Designing a minibinder against the copper chaperone PCu(A)C

Target, PCu(A)C from Burkholderiales: MTRVLSRRALLALGAAFTLSAQAAEPLTVGAPWVRPAVAGQGATGAFMQLRAGPALRLIGARSPAAARVEIHEMKMDGEVMRMRAIPGLDLPAGQTVALQSGGYHLMLLKPFQPLKVGDTVPLTLVVQDAAMKRHEITVQAPVRQAPPGQAGAAKDEHGHHDHHGHGDHKH

Starting binder, 67 residues: ETEFFAKRFFNELKELLAKGNKEAAKRAIKEVMRSMSPEQREDFKKFMVVFEGEFFADLFREVLKEE

A model of the two together, with the target as the first chain:
């Protein structure tokens, strides 16, 4: 009459109950910035580095500074440049996806007023996780003539693809 | 909807700017915009602010101020 194994298995399961319940940091936004816009311009670009902890999909964006924000893709097809709005952009787990000039970017449409160097533009990103839940992340993007940390840097310094733009996005 | 522009025009602008001929580059922009429909001009503006970096965006802003 020996039932020792089943009782010891129950005790071992109790020890495994200390699993961490802390969620991984969902999205880190690095080096966000917006290109200036004058009256009559109708559109401007926003750029950043996106690093997802878990796999995410960027499905939208908005800003109080503009009527609409779209996710765009530009690519070269021989002698033709193609640009289109896309419904979403996959952010693979643990990877950095760059939103940059000549590639993926955000397009701010019909800014409500001119955007000048020194202004700060709030950008709200909408991401969706594997469970189809939506999360919103808001960042403050300075208006700049050039990417952060790239003024005069021509060599290795476009290594400002670093995900840690401001450190306050500790995730 | 996909929007298309000939790469050749932007390469010609780059060549003019590399030679320091900013006024010729502005004239080329104004000339091509004059031939466009309103819809084509809106598409062109989008390209000018995201294609290949700050020089085109700055040049285009100068053209808009002169209009």
């Amino acid at each position: 009459m020996t039932r020792v194994l089943s009782r010891r298995a129950l005790l071992a399961l109790g020890a495994a109950f200390t699993l961490s319940a802390q969620a991984a940091e969902p999205l880190t936004v690095g080096a966000p910035w917006v290109r200036p816009a004058v009256a009559g311009q109708g559109a401007t670009g926003a750029f950043m580095q996106l690093r997802a902890g878990p796999a995410l999909r960027l499905i939208g964006a908005r800003s109080p500074a503009a009527a609409r924000v779209e996710i765009h893709e530009m690519k070269m097809d021989g002698e033709v440049m193609r640009m289109r709005a896309i419904p979403g952009l996959d952010l693979p787990a643990g990877q950095t996806v760059a939103l940059q000039s000549g590639g993926y970017h955000l397009m701010l449409l019909k800014p409500f007023q001119p955007l000048k160097v020194g202004d700060t533009v709030p950008l709200t990103l909408v991401v969706q996780d594997a469970a189809m839940k939506r999360h919103e992340i808001t960042v403050q993007a300075p208006v700049r003539q050039a990417p952060p940390g790239q003024a005069g840097a021509a060599k290795d310094e476009h290594g400002h693809h670093d995900h840690h733009g401001h450190g306050d996005h500790k995730h | 909807e996909t929007e298309f522009f000939a790469k050749r025009f932007f390469n010609e602008l780059k060549e003019l700017l590399a030679k320091g001929n900013k006024e010729a580059a502005k004239r080329a922009i104004k000339e091509v915009m004059r031939s466009m429909s309103p819809e084509q001009r809106e598409d062109f503006k989008k390209f000018m602010v995201v294609f290949e970096g700050e020089f085109f965006a700055d040049l285009f802003r100068e053209v808009l101020k002169e209009e």

The site is a methionine-rich face of the target's β-sheet, together with nearby loops. A short binder strand pairs with the backbone of target Met81 and Met83, while the binder's third helix lies over target Met74, Met83, His105 and Met107. Its fourth helix meets the target loop running from Arg35 to Gln41.

All structures and binding outcomes here come from computation, not from experiments. Each variant makes one or more mutations in the current lead, the best binder so far, and is compared with it.

1. The first mutation is Lys45 to Glu, in the third helix, where the lysine hydrogen-bonds to the backbone of target Gly40. Predicted affinity is far higher, and this variant becomes the current lead. The glutamate bonds to the backbone of target Gly42 instead, and binder Phe51 gains contact with target Met76. Lysine donates hydrogen bonds while glutamate accepts them, so this loop may be better served by an acceptor.

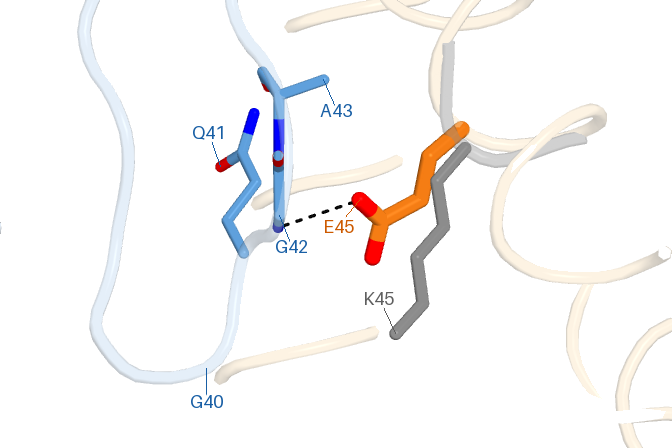
Lys45 to Glu beside target Gly40, Gln41 and Gly42, with the old side chain gray, the new one orange and target residues blue. Each close-up shows one of several predicted models, with close polar atoms joined by dashes; the description keeps to bonds found in a majority of the models.

2. This variant combines Phe10 to Asp with Lys46 to Leu. The phenylalanine rests on target Met81, and the lysine lies against target His72, Met83 and Met107. It scores far below the current lead and is dropped. The binder can no longer be placed reliably on the target. Putting a charge against a greasy methionine is a plausible cause, although losing the long lysine could matter too.

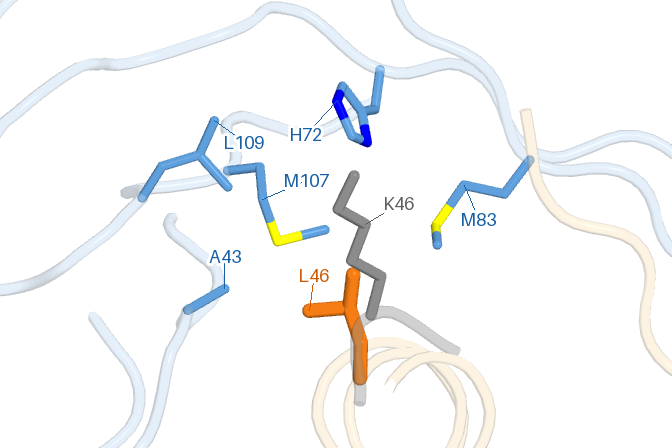
Lys46 to Leu near target His72, Met83 and Met107.

3. Val50 to Ala shortens a side chain that touches target Phe47, Met83, His105 and Met107. Predicted affinity is about the same, so valine stays. Alanine retains the His105 contact and a backbone hydrogen bond to target Gly102, while binder Glu1 gains a salt bridge to target Arg82. The extra bulk of valine appears dispensable.

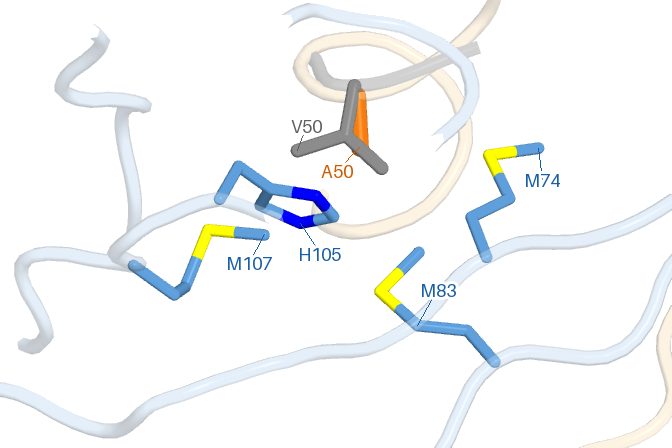
Val50 to Ala near target Met83, His105 and Met107, with the old binder overlaid on the new pose.

4. In the binder's strand, Glu3 to Ser changes a residue whose backbone pairs with target Met83. The variant scores level with the current lead and is not kept. Serine makes the same pairing, which probably explains the tie, since a bond between backbones needs no particular side chain.

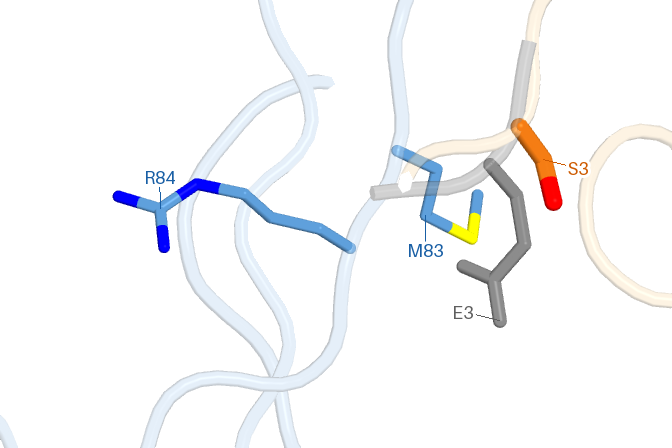
Glu3 to Ser beside target Met83 and Arg84.

5. Next come Lys7 to Leu and Asp58 to Phe. The lysine contacts target Met76 and Glu79, while the aspartate only grazes target Gln145. Predicted affinity is higher, and both mutations are carried forward. Leu7 keeps the lysine's contacts, including a backbone bond to Glu79, and adds target Met81; Phe58 stays at the margin. A hydrophobic side chain should suit those methionines, but neither mutation is tested alone.

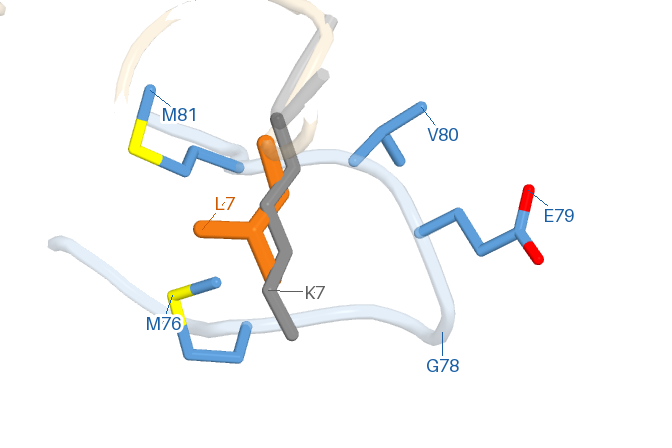
Lys7 to Leu among target Met76, Glu79 and Met81.

6. Glu3 to Gln is paired with Phe47 to Tyr. The glutamate makes the strand bond to target Met83, and the binder's phenylalanine sits among target Met74, Met81 and Met83. Together they are expected to hurt badly, and both are discarded. The tyrosine hydrogen-bonds to the backbone of target Met81 and Met83, while Gln3 loses its pairing. Since serine was tolerated at position 3, the likelier culprit is the new hydroxyl competing for the target's strand edge.

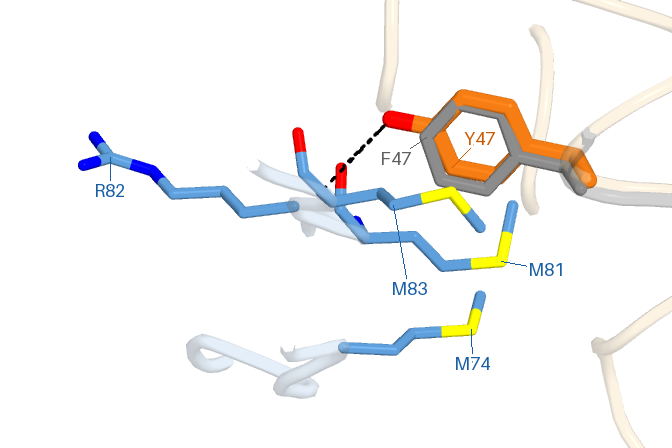
Binder Phe47 to Tyr against target Met74, Met81 and Met83.

7. Phe60 to Gln alters a fourth-helix residue that only brushes target Gln41. Predicted affinity is far lower, so phenylalanine remains. The glutamine touches target Val38 and hydrogen-bonds to Gln41, but the binder shifts, and its Phe47 loses target Met74. The aromatic ring may support the binder's own fold, a role that a new hydrogen bond would not replace.

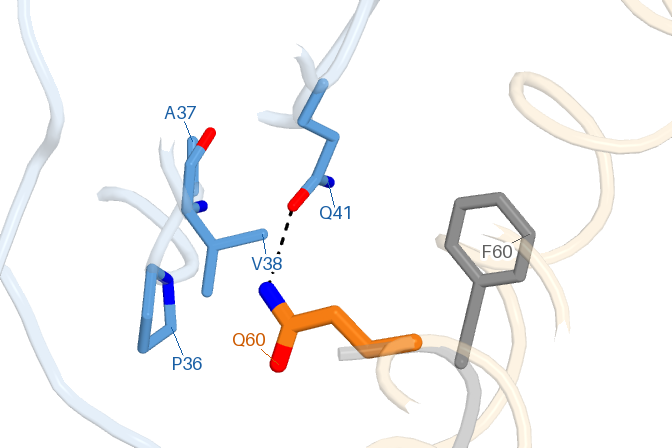
Phe60 to Gln near target Pro36, Val38 and Gln41.

8. This variant carries Ala6 to Pro, Ala18 to Asp and Val50 to Ala. Ala6 skims target Glu79 and Met81, Ala18 has no lasting target contact, and Val50 meets target Met83, His105 and Met107. It scores above the current lead and replaces it. Ala50 now touches target Met74 and His105, binder Leu7 adds target Val80, and binder Gly53 bonds through its backbone to target Ser101. Ala50 alone made no difference earlier, so the gain may come from the other mutations, perhaps proline stiffening the backbone, or from the combination.

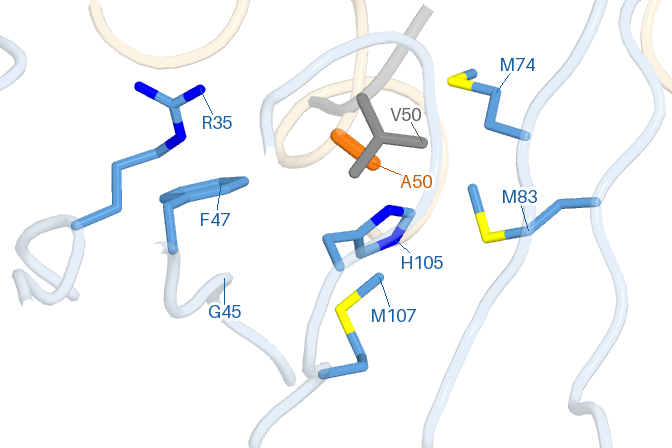
Val50 to Ala among target Met74, Met83, His105 and Met107.

9. Leu7 to Tyr, Phe51 to Glu and Leu64 to His arrive together. Leu7 contacts target Met76 and Glu79 through Met81, Phe51 also leans on Met81, and Leu64 lies against target Val38 and Gln41. Predicted affinity is much lower, and none is kept. His64 adds a hydrogen bond to Gln41, but the binder moves: Tyr7 holds only Met81, Glu51 leaves that methionine, and binder Ala50 loses its bond to target Gly102. A bulky ring at 7 or a charge at 51 could each disturb the fit to the methionines.

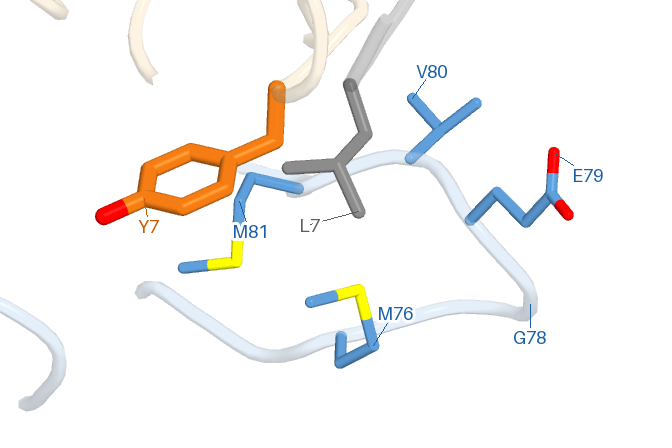
Leu7 to Tyr near target Met76, Glu79, Val80 and Met81.

10. Phe51 to Met and Phe58 to Ile replace a ring resting on target Met81 and another just within reach of target Gln145. The pair is expected to help and joins the current lead. Met51 reaches target Met74 as well as Met81, Ile58 remains peripheral, and binder Thr2 picks up target Arg84. Flexible methionine may fit this patch better than a rigid ring, though Ile58 could share the credit.

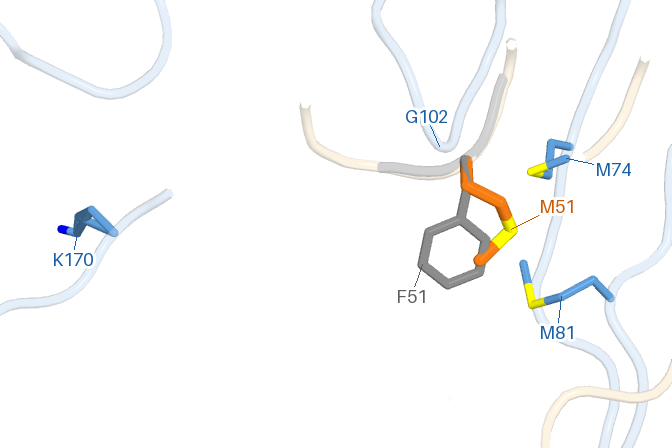
Phe51 to Met beside target Met74, Met81 and Gly102.

11. Glu42 to Tyr changes the binder residue that forms a salt bridge with target Lys110. Predicted affinity hardly moves, and glutamate is retained. The tyrosine lies against target Gly42 and Lys110, so added surface contact may roughly repay the lost charge pairing.

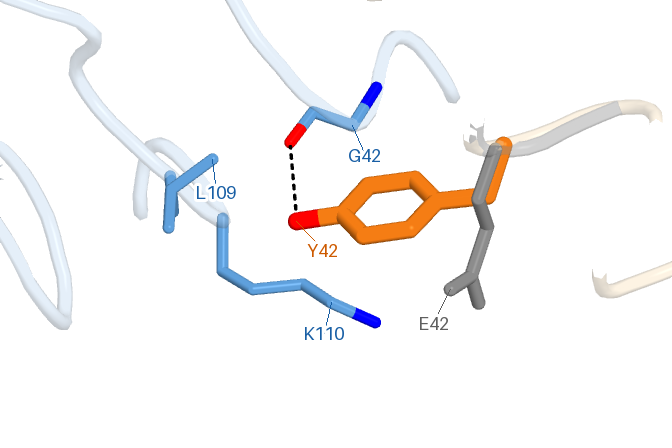
Binder Glu42 to Tyr near target Gly42, Leu109 and Lys110.

12. Here the mutations are Glu52 to Pro and Arg61 to Asn. The glutamate lightly touches target Ser101 and Gly102, and the arginine stretches across target Pro36 and Val38. The variant scores far below the current lead and is set aside. Pro52 makes only glancing contact, and Asn61 trades the arginine's packing for a hydrogen bond to target Gln145. Binder Glu45 also loses its bond to target Gly42, suggesting a disturbance that spreads beyond the mutated sites.

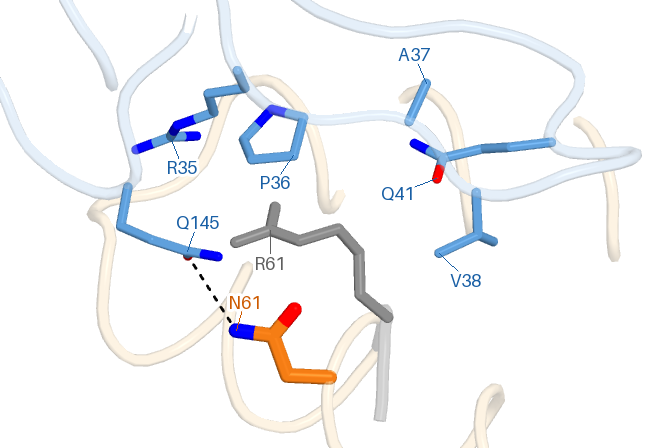
Arg61 to Asn near target Pro36, Val38 and Gln145.

13. Glu52 to Pro is now tried alone, at the fringe of target Ser101 and Gly102. Predicted affinity is essentially unchanged, and the current lead stands. Proline settles against Gly102, while binder Thr2 loses target Arg84. Proline by itself therefore does not explain the previous drop.

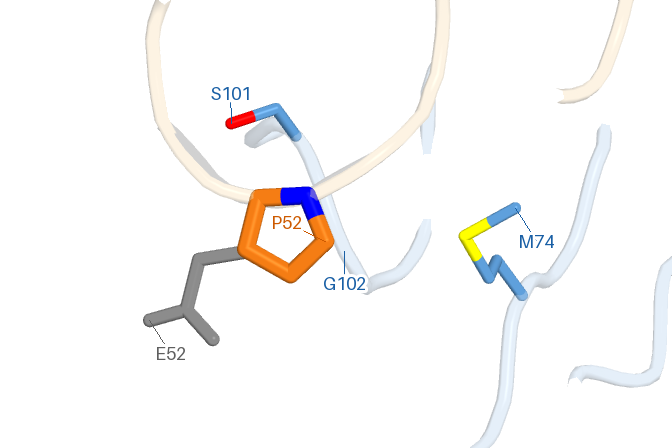
Glu52 to Pro beside target Ser101 and Gly102.

14. Phe5 to Met accompanies Glu52 to Pro. Phe5 pairs with the backbone of target Met81, and Glu52 skirts target Ser101 and Gly102. The result is a tie, so neither is adopted. Met5 preserves the pairing, and Pro52 again meets Gly102. Like position 3, position 5 seems to contribute mainly through its backbone.

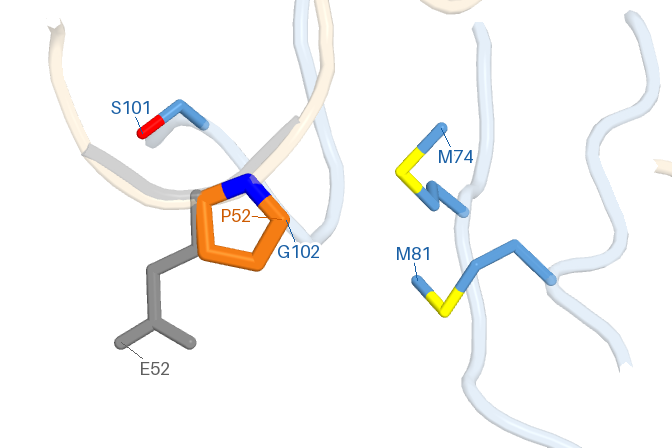
Glu52 to Pro near target Ser101 and Gly102, with the old binder overlaid on the new pose.

15. Phe4 to Tyr comes with Arg61 to Asn. The phenylalanine lies along target Arg82, and the arginine covers target Pro36 and Val38. This variant scores about even with the current lead, which stays. Tyr4 keeps the Arg82 contact, and Asn61 touches Val38 and hydrogen-bonds to target Gln41. Asparagine is tolerated here, so the loss in variant 12 may reflect its combination with Pro52, unless Tyr4 is masking a cost.

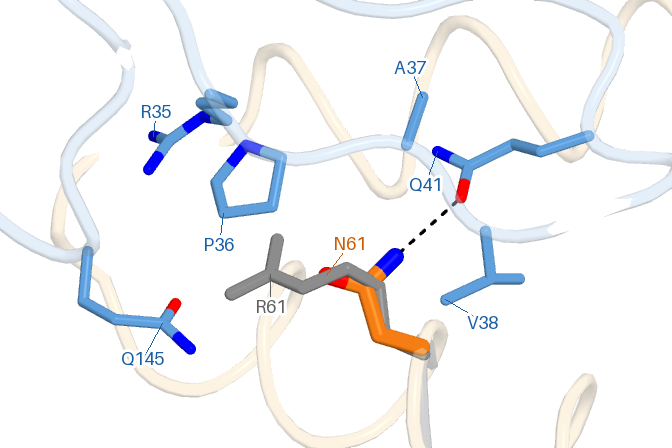
Arg61 to Asn near target Pro36, Val38 and Gln41.

16. Gln40 to Glu adds a charge at a third-helix position with no persistent target contact. It is expected neither to help nor to hurt, and is left out. The glutamate also stays clear of the target, the likely reason it has so little effect.

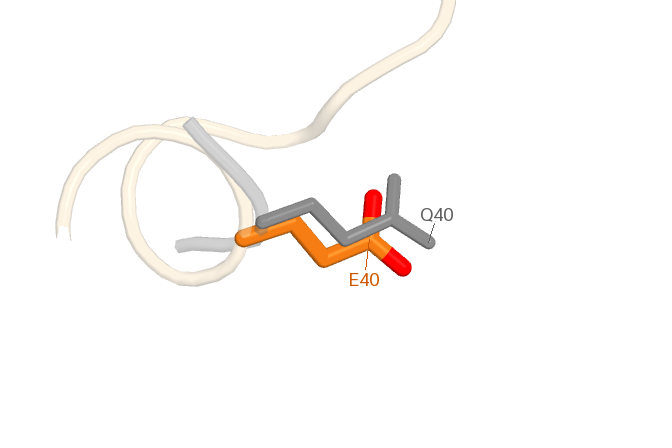
Gln40 to Glu, with no target residue close enough to show.

17. This variant makes Thr2 to Val, Ala50 to Phe and Arg61 to Lys. On the target, the threonine touches Arg82 and Arg84, the alanine Met74 and His105, and the arginine Pro36 and Val38. Predicted affinity is far lower, and all are rejected. No dependable bound arrangement emerges, leaving no new contacts to interpret. Crowding is a reasonable guess, since position 50 sits close to the sheet and has accommodated only the smaller valine and alanine, but the other mutations may contribute.

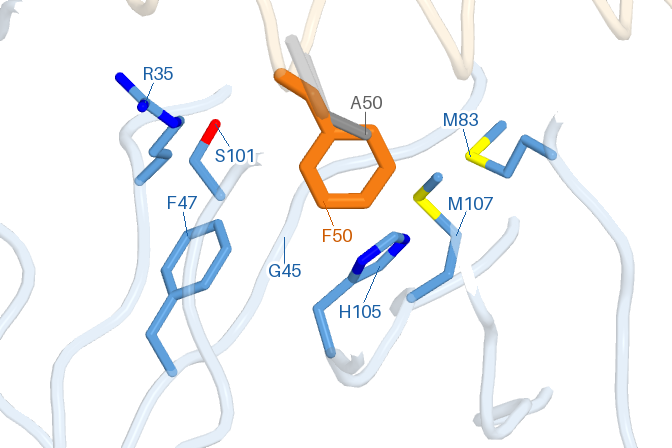
Ala50 to Phe among target Phe47, Met83, His105 and Met107.

18. Glu3 to Leu and Glu42 to Trp replace the residues that pair with the backbone of target Met83 and form the salt bridge to target Lys110. The variant scores on a par with the current lead and is not carried forward. Leu3 keeps the pairing and also rests against Met83, while Trp42 covers target Gly42, Leu109 and Lys110. Those gains may be offset by losing the salt bridge and the contact between binder Lys46 and target Met83.

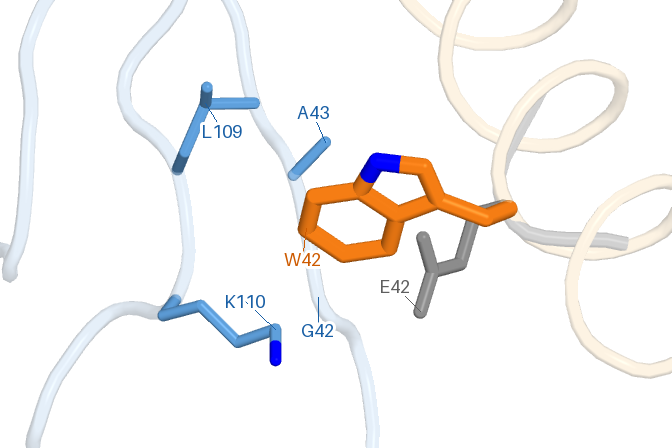
Binder Glu42 to Trp near target Gly42, Leu109 and Lys110, with the old binder overlaid on the new pose.

The best design overall is variant 10, with a confidently modelled interface and far higher predicted affinity than the start. It carries Ala6 to Pro, Lys7 to Leu, Ala18 to Asp, Lys45 to Glu, Val50 to Ala, Phe51 to Met and Asp58 to Ile (by way of Phe).

Final binder: ETEFFPLRFFNELKELLDKGNKEAAKRAIKEVMRSMSPEQREDFEKFMVAMEGEFFAILFREVLKEE

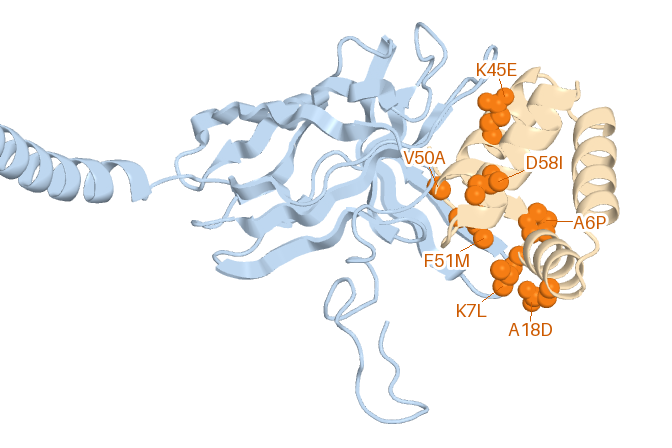
The final complex, with the target pale blue, the binder pale orange and side chains that differ from the start shown as orange spheres.

The predictions favor a binder that covers the target's methionines with well-fitted hydrophobic side chains. Binder Leu7, Phe10, Phe47 and Met51 surround target Met81, and the long chain of binder Lys46 lies over target Met83 and Met107. They also favor intact backbone bonds from binder positions 3, 5 and 7, with some freedom of side chain at 3 and 5, and a small residue at 50 bonded to target Gly102.

Around that core, the clearest preference is for glutamate at binder position 45, facing the backbone of target Gly42. It is the only mutation that raises predicted affinity when tried alone. In the final model, binder Glu54 also forms a salt bridge with target Arg35, while binder Arg61 and Leu64 cover target Val38. Binder position 42 does about equally well with glutamate, tyrosine or tryptophan.

The predictions argue against swapping binder Phe60 for glutamine, even though the ring makes little target contact. Less certainly, because these mutations came in groups, they disfavor an acid at 10 or 51, tyrosine at 7 or 47, leucine at 46, phenylalanine at 50, and Pro52 combined with Asn61. Several of the poorest variants gain a hydrogen bond, so preserving the strand pairing and the fit to the methionines appears to matter more than adding polar contacts.